# Editing a nanobody against a Micrococcales helix-turn-helix protein

The target is a helix-turn-helix protein from Micrococcales, possibly just one domain of it: MYSEIRLPPGEALWRSNGSAGGVVIPADGCVDLILRDGQEAVAGPSTRWLASGPDGANGSFGLRFPPGRARHLLGVDLHRVADQIVLLEDLVNRGRAMQLREAMIPLEAGPGPTSALSLIAAEVAGSSRWSEAVRRAAFEEAPAKDVSATMSGSDRSFRRRMLATFGYGYATLVRLERARRAQWLLRSGSTIAAAAAETGFADQPHLSREFRRLVGRSPAQFAASSA

The starting binder is a 121-residue nanobody: QVQLQESGGGLEQPGGSLRLSCATSGVTVWNRLIGWYRQAPGKQRELVATFNVAGRIKYADFVEGRFTISRDNAKNTVYLQMNGLRPEDTAVYYCHARIMNRATFPVYDYWGQGTQVTVSS

Structure prediction before any mutation:
């Protein structure tokens, strides 16, 4: 059983119980902090679909950060963990690891906001203005050259900051946002042809190739599973 | 398949130097927890030096500035430069990598076969 709630700045608290694993999870470009069987892990930003692992004996619990929001909190260039999962203690200094562990442990006892999680969410929101502006540009499919000129002054510096902040480049962010919108359209009952046309894919084969990479299913399989 | 192969051990005099190498396959070294442990006879295996996933280095206190960990990402090789060797550095030195399987979520610790370092008294 899976459930989630949204914290005011935009992060999601989630919990999952009883899964044996193997669930196809579409790429979302997000970082997750995960608590499972007393271990704290970081799932880095995903740029390809993945199969879930099994839930812990007492469930699995997580905090999901929207794209580009976790770099300051973790204090690392996120491209180092893109498409990986690592132990929290192997990634961040001891003080940060203890802070995040203490914020996450109460989730096992039941749902409810904690002041520790609220402080973390506020810190993340306070350090995310640049990444939120880039996300808006990507949602609007603004040309990379225009965004780099506005946000960094050079293509090289923009790409470097994208890799550090998001874990991937701007073109990948655009592709992830396009795929998310196509998923929404298919869940809402759009035909595959209509979803491809409305989200700017060249044709159905192009949509299908992107879905297999990013979503882990064909568009038809995805639409059927969401019924 | 992840494989770790150590080399460079041997016999040295106190104050001498050795350079250990760990050749890796099946994993990149630039963004992994990877490093060196040692085990002296009758003792538990202990950390010597490691890179964490962020690229930060940690040394055990007993190193006292004498050893330096480094890596060559193009060769997928991690090194331990050992200077100022002492008899208490006598041990088998192991390359270690930690990898979490994204699909199954378990942590896997991979070890090399070890290379003997002996410092005469």
């Amino acid at each position: 059983m899976y459930s989630e709630i949204r914290l005011p700045p935009g992060e999601a608290l989630w919990r999952s119980n009883g899964s044996a694993g193997g669930v196809v999870i579409p790429a979302d470009g997000c970082v997750d902090l995960i608590l499972r069987d007393g271990q704290e892990a970081v799932a880095g930003p995903s740029t390809r679909w993945l199969a879930s692992g099994p839930d812990g004996a007492n469930g699995s619990f997580g905090l999901r950060f929207p794209p580009g929001r976790a770099r300051h909190l973790l204090g690392v260039d996120l491209h180092r963990v893109a498409d990986q999962i690592v132990l929290l203690e192997d990634l961040v200094n001891r003080g940060r690891a203890m802070q995040l562990r203490e914020a996450m442990i109460p989730l096992e006892a039941g749902p409810g906001p904690t002041s520790a999680l609220s402080l973390i969410a506020a810190e993340v929101a306070g350090s995310s203005r640049w990444s939120e502006a880039v996300r808006r540009a990507a949602f609007e499919e603004a040309p990379a050259k225009d965004v780099s000129a506005t946000m960094s002054g050079s293509d090289r510096s923009f790409r470097r900051r994208m890799l550090a902040t998001f874990g991937y480049g701007y073109a990948t962010l655009v592709r992830l946002e396009r795929a998310r919108r196509a998923q929404w359209l298919l869940r809402s009952g759009s035909t595959i042809a209509a979803a491809a046309a409305e989200t700017g894919f060249a044709d159905q084969p192009h949509l299908s190739r992107e879905f297999r990479r990013l979503v882990g299913r064909s568009p038809a399989q995805f639409a059927a599973s969401s019924a | 398949q992840v494989q770790l192969q150590e080399s460079g051990g041997g016999l040295e005099q106190p104050g001498g130097s050795l350079r250990l190498s760990c050749a890796t396959s099946g994993v990149t070294v630039w963004n992994r927890l990877i490093g060196w442990y040692r085990q002296a006879p009758g003792k538990q295996r202990e950390l010597v030096a490691t890179f964490n996933v962020a690229g930060r280095i940690k040394y055990a206190d007993f190193v006292e500035g004498r050893f330096t960990i480094s890596r060559d990402n193009a060769k997928n090789t991690v090194y331990l430069q050992m200077n100022g060797l002492r008899p208490e550095d006598t041990a088998v030195y192991y390359c270690h990598a930690r990898i979490m399987n994204r699909a199954t979520f378990p942590v896997y610790d991979y070890w090399g076969q070890g290379t003997q370092v002996t410092v005469s008294s």

The site on the target includes helical stretches around Arg80 and Asp90, a strand carrying Ile85, Val86 and Leu87, and neighboring strand and loop residues such as Arg36 and Gly53. Numbering is sequential along each chain and follows no antibody scheme.

All structures and effects here are computed predictions, scored at the interface, and none is measured. Each candidate is compared with the parent, the best design up to that point.

## CDR2 and CDR3 at either side of the site

The binder edit Asn52Arg is predicted to impair binding severely. In the parent, this CDR2 asparagine rests against the target's Asp90, while with arginine the complex cannot be modelled reliably. A positive charge might seem a natural partner for aspartate, but the long side chain may simply not fit.

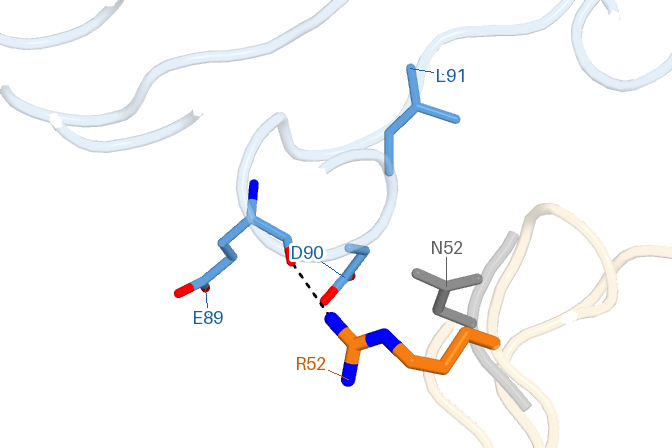
Asn52Arg near the target's Glu89, Asp90 and Leu91, with the old side chain gray, the new one orange and target residues blue. Here and below, any dashes link polar atoms that lie close in one sampled model; the text follows the consensus of the predictions, so the two can differ.

Phe105Tyr, in CDR3, scores above the parent and is carried forward. Phenylalanine lies against the target's Ile34, Arg36, Ala41 and Ile85. Tyrosine keeps Arg36 and Ile85 and trades the other two for Gly53, while the binder's Ala103 loses its backbone hydrogen bond to that glycine. The hydroxyl may suit this partly polar patch, though such a mixed exchange leaves the cause uncertain.

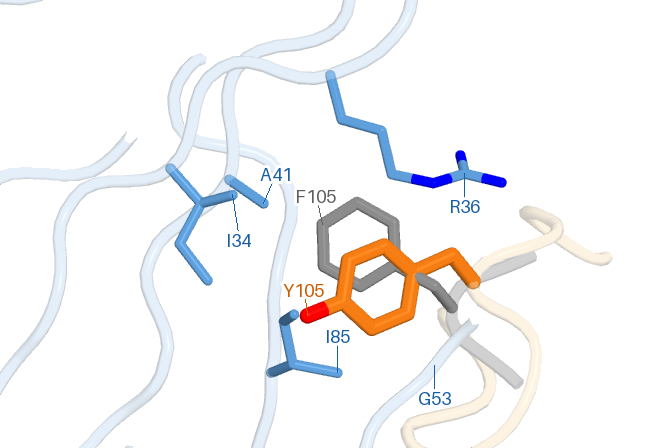
Phe105Tyr with the target's Ile34, Arg36, Ala41, Gly53 and Ile85.

## CDR1 and the outward-facing loop positions

Leu33Pro brings a large predicted loss. Both residues touch the target's Asp90, so the contacts do not explain it. Proline lacks a backbone NH and restricts the chain's angles, which could disturb the end of CDR1.

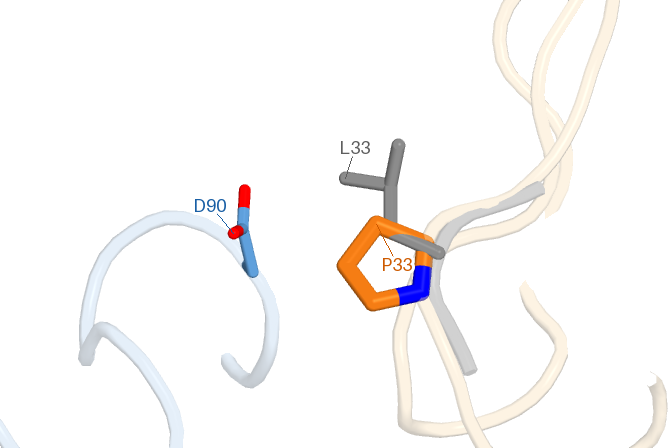
Leu33Pro beside the target's Asp90.

Thr28Pro scores about level with the parent, which is retained. Neither residue makes a lasting contact with the target, and this part of CDR1 appears to accommodate proline's rigid ring.

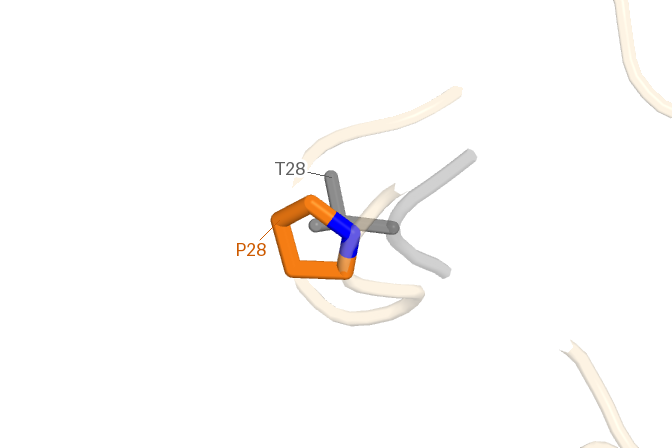
Thr28Pro, with no target residue near enough to draw.

Pro106Ala is predicted to improve binding greatly and becomes the new parent. Neither proline nor alanine holds a contact with the target, so any explanation is indirect. Removing the ring may let CDR3 settle more comfortably, helping the binder's flanking Tyr105 and Val107 meet the target.

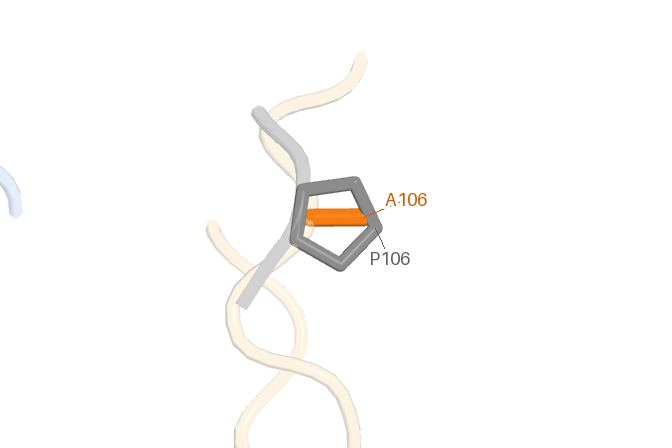
Pro106Ala, with no target residue within drawing range.

## The acidic helix and the CDR2 turn

Arg98Leu is far inferior by the score. The parent's arginine, in CDR3, forms salt bridges with the target's Glu89 and Asp90, and the leucine candidate yields no dependable binding arrangement. Leucine offers these carboxylates neither charge nor hydrogen bonds, so the edit probably removes an anchor.

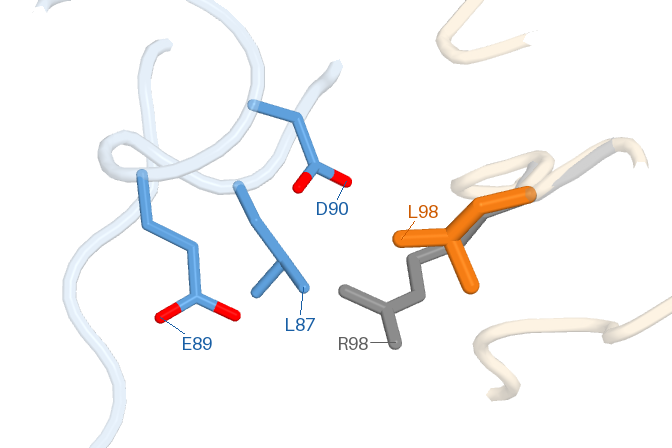
Arg98Leu overlaid on the parent's pose, with the target's Leu87, Glu89 and Asp90.

Gly55Ala leaves predicted binding essentially unchanged and is not kept. Both residues only graze the target's Arg80. The binder's neighboring Ala54 loses its backbone hydrogen bond to that arginine, with no evident net cost.

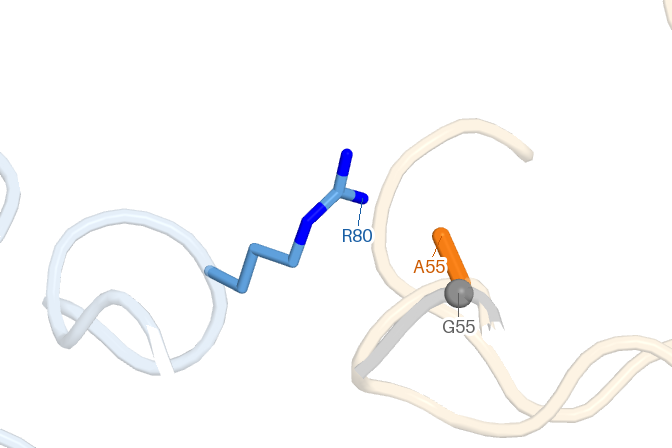
Gly55Ala near the target's Arg80.

## The patch around the target's Ile85

Tyr105Trp ties with the parent, near enough, so tyrosine stays. In the current parent, tyrosine contacts the target's Arg36, Gly53 and Ile85 and hydrogen-bonds to the Gly53 backbone. Tryptophan gives up Gly53 but reaches Ile34, and its broader ring may make up for the missing bond.

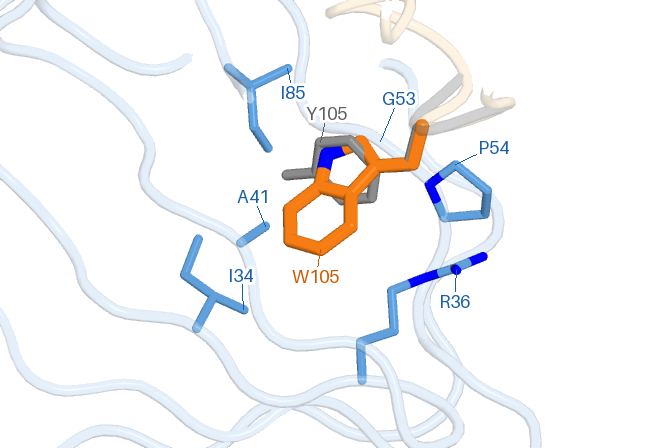
Tyr105Trp with the target's Ile34, Arg36, Ala41, Gly53, Pro54 and Ile85.

The reversal Tyr105Phe also scores about the same as the parent and is set aside. Phenylalanine loses the hydrogen bond but touches the target's Ile34, Arg36, Gly53 and Ile85, and the binder's Arg98 gains contact with the target's Leu87. Tyrosine's earlier advantage is therefore not seen with Ala106 in place. Here an aromatic ring seems sufficient, with or without a hydroxyl.

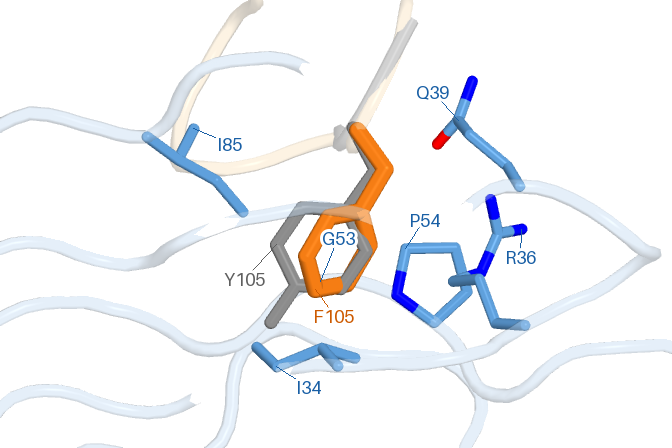
Tyr105Phe with the target's Ile34, Arg36, Gln39, Gly53, Pro54 and Ile85.

## Polar contacts and loop edges

Asn52Gln gives a predicted loss. Asparagine now both sits against the target's Asp90 and hydrogen-bonds to the Leu91 backbone, whereas glutamine only brushes Glu89 and Asp90. The amide is the same but one carbon farther out. Together with the arginine result, this suggests that a short side chain fits best.

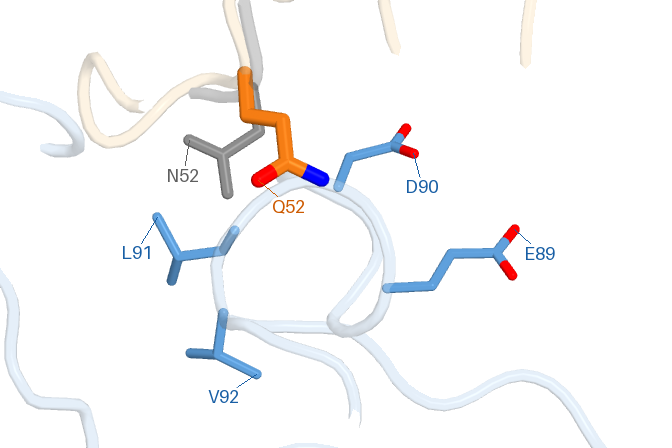
Asn52Gln with the target's Glu89, Asp90, Leu91 and Val92.

With Arg32Gly, the candidate scores far below the parent. The CDR1 arginine hydrogen-bonds to the target's Gln84, and glycine has no stable contact at all. Besides removing that bond, glycine may loosen a loop whose other residues hold the target's Arg80.

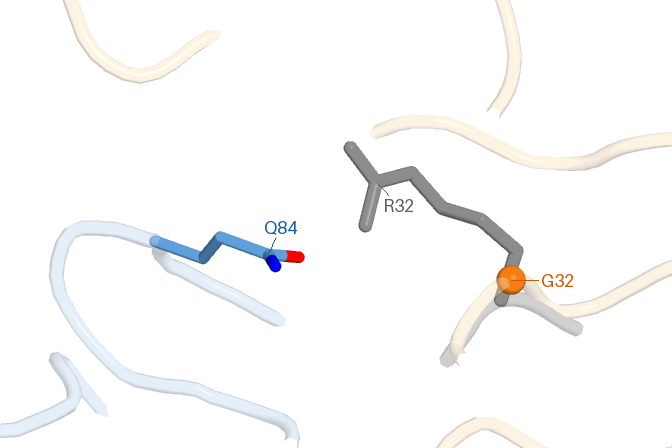
Arg32Gly beside the target's Gln84.

Ala103Gly makes little difference to the score, and alanine remains. Either residue only skims the target from Ala51 to Pro54, so the methyl group probably contributes little at this edge.

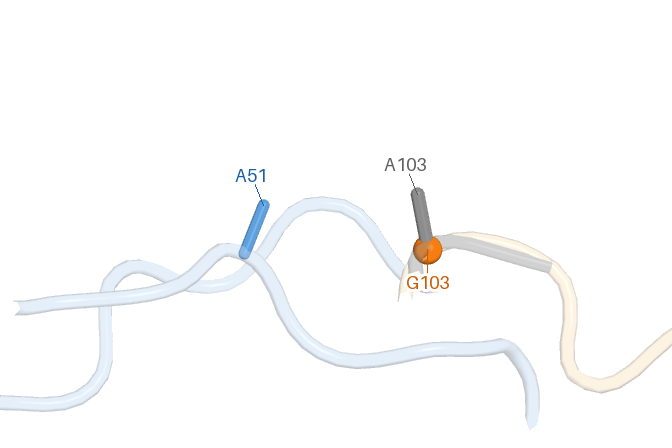
Ala103Gly near the target's Ala51.

## Around the target's Arg80

Asn31Glu is predicted to impair binding sharply. The binder's asparagine nestles against the target's Arg80 and hydrogen-bonds to its backbone, while glutamate makes only glancing contact with His79, Arg80 and Gln84. No salt bridge appears despite the opposite charges. Glutamate is longer and its carboxylate cannot donate a hydrogen bond, which likely makes it a poor substitute for the amide.

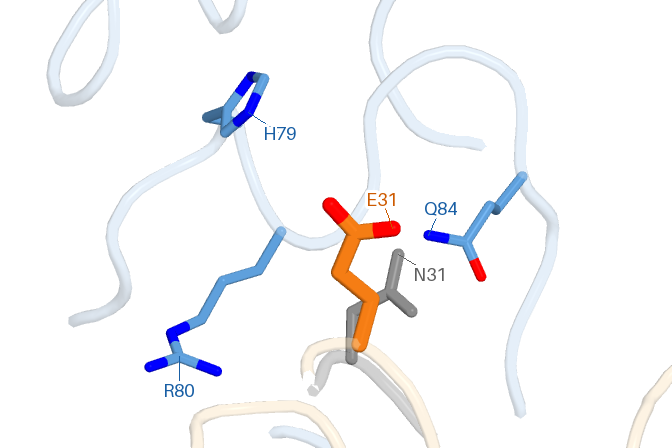
Asn31Glu with the target's His79, Arg80 and Gln84.

Ala54Met is inferior by the score, by a wide margin. Alanine touches the target's Val76 and bonds to Arg80 through its own backbone. Methionine spreads over Val76, Asp77, Arg80 and Leu91, but that bond disappears. The binder's Asn52 also loses its hold on the target's Asp90 and Leu91, and the binder's Arg56 loses its bond to the target's Gly75 backbone. The extra bulk seems to push CDR2 out of position.

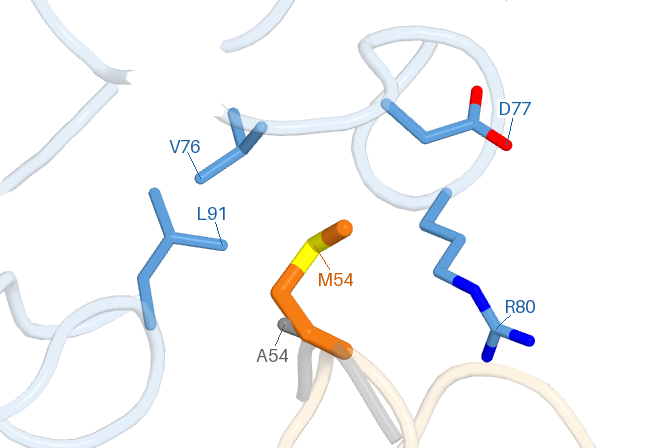
Ala54Met with the target's Val76, Asp77, Arg80 and Leu91.

## Facing the target's Asp90

Arg98His scores below the parent. A hydrogen bond to the target's Asp90 replaces the salt bridges to Glu89 and Asp90, and the binder's Asn52 slips off Asp90. Histidine is shorter than arginine and mostly uncharged at neutral pH. Its remaining polar contact may explain why the loss is milder than with leucine.

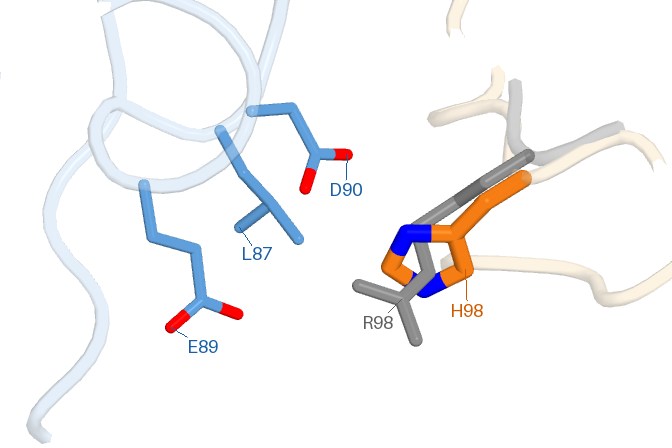
Arg98His with the target's Leu87, Glu89 and Asp90.

Leu33Arg brings no clear predicted gain or loss, so leucine stays. Arginine preserves the contact with the target's Asp90 and adds a salt bridge. That aspartate already pairs with the binder's Arg98, so a second positive partner may have little to add.

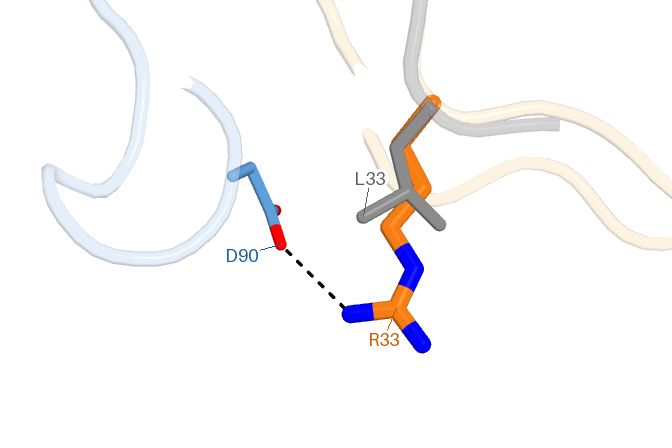
Leu33Arg beside the target's Asp90.

Leu33Tyr is on a par with the parent and is not adopted. Tyrosine leans on the target's Asp90 just as leucine does. With aliphatic, charged and aromatic residues all tolerated, the proline loss looks like a backbone problem.

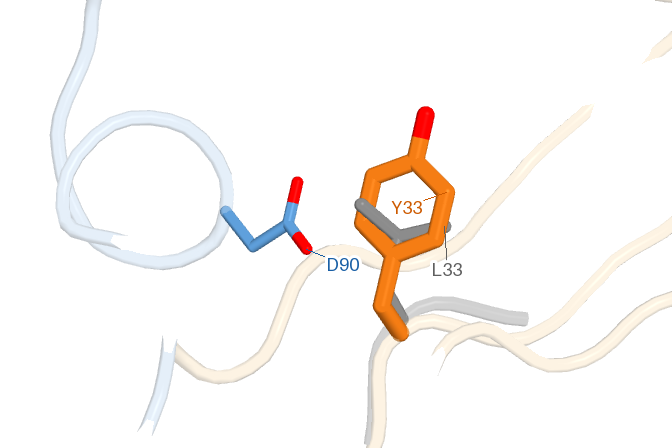
Leu33Tyr beside the target's Asp90.

## What this target wants

The best design carries Phe105Tyr/Pro106Ala, scores far above the start and has a confidently predicted interface: QVQLQESGGGLEQPGGSLRLSCATSGVTVWNRLIGWYRQAPGKQRELVATFNVAGRIKYADFVEGRFTISRDNAKNTVYLQMNGLRPEDTAVYYCHARIMNRATYAVYDYWGQGTQVTVSS

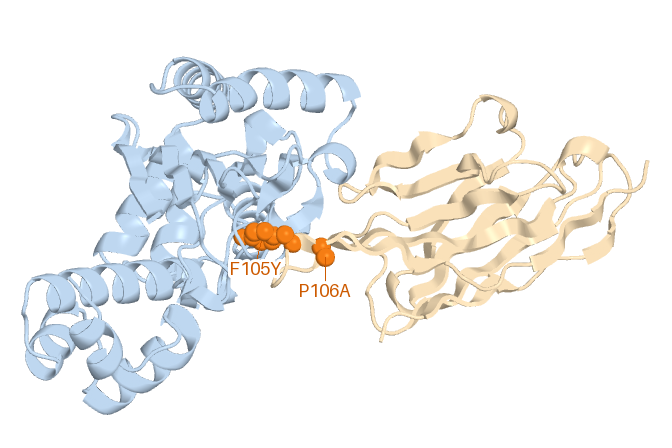
The final complex, with the target pale blue, the binder pale orange and the side chains changed from the start as orange spheres.

The predictions favor precisely placed polar groups on the binder: Arg98 for the target's Glu89 and Asp90, Asn52 for Asp90 and the Leu91 backbone, Asn31 for the Arg80 backbone, and Arg32 for Gln84. They also favor a small residue at binder position 54, an aromatic ring at 105 against the target's Arg36 and Ile85, and alanine over proline at 106.

The binder's Trp30, Val53, Met100 and Val107 supply hydrophobic contacts along the target's stretch from His79 to Leu91, and its Arg56 and Arg102 bond to the target's backbone. None was edited, so their importance is inferred from structure alone.

Binder positions 28, 55 and 103 accept the substitutions tried, and 33 accepts varied side chains. The predictions argue against proline at 33, glycine at 32, bulk at 54, longer replacements for either asparagine, and losing the charge at 98. A nearby opposite charge is not enough to justify an edit, since none of those introduced here gives a predicted gain.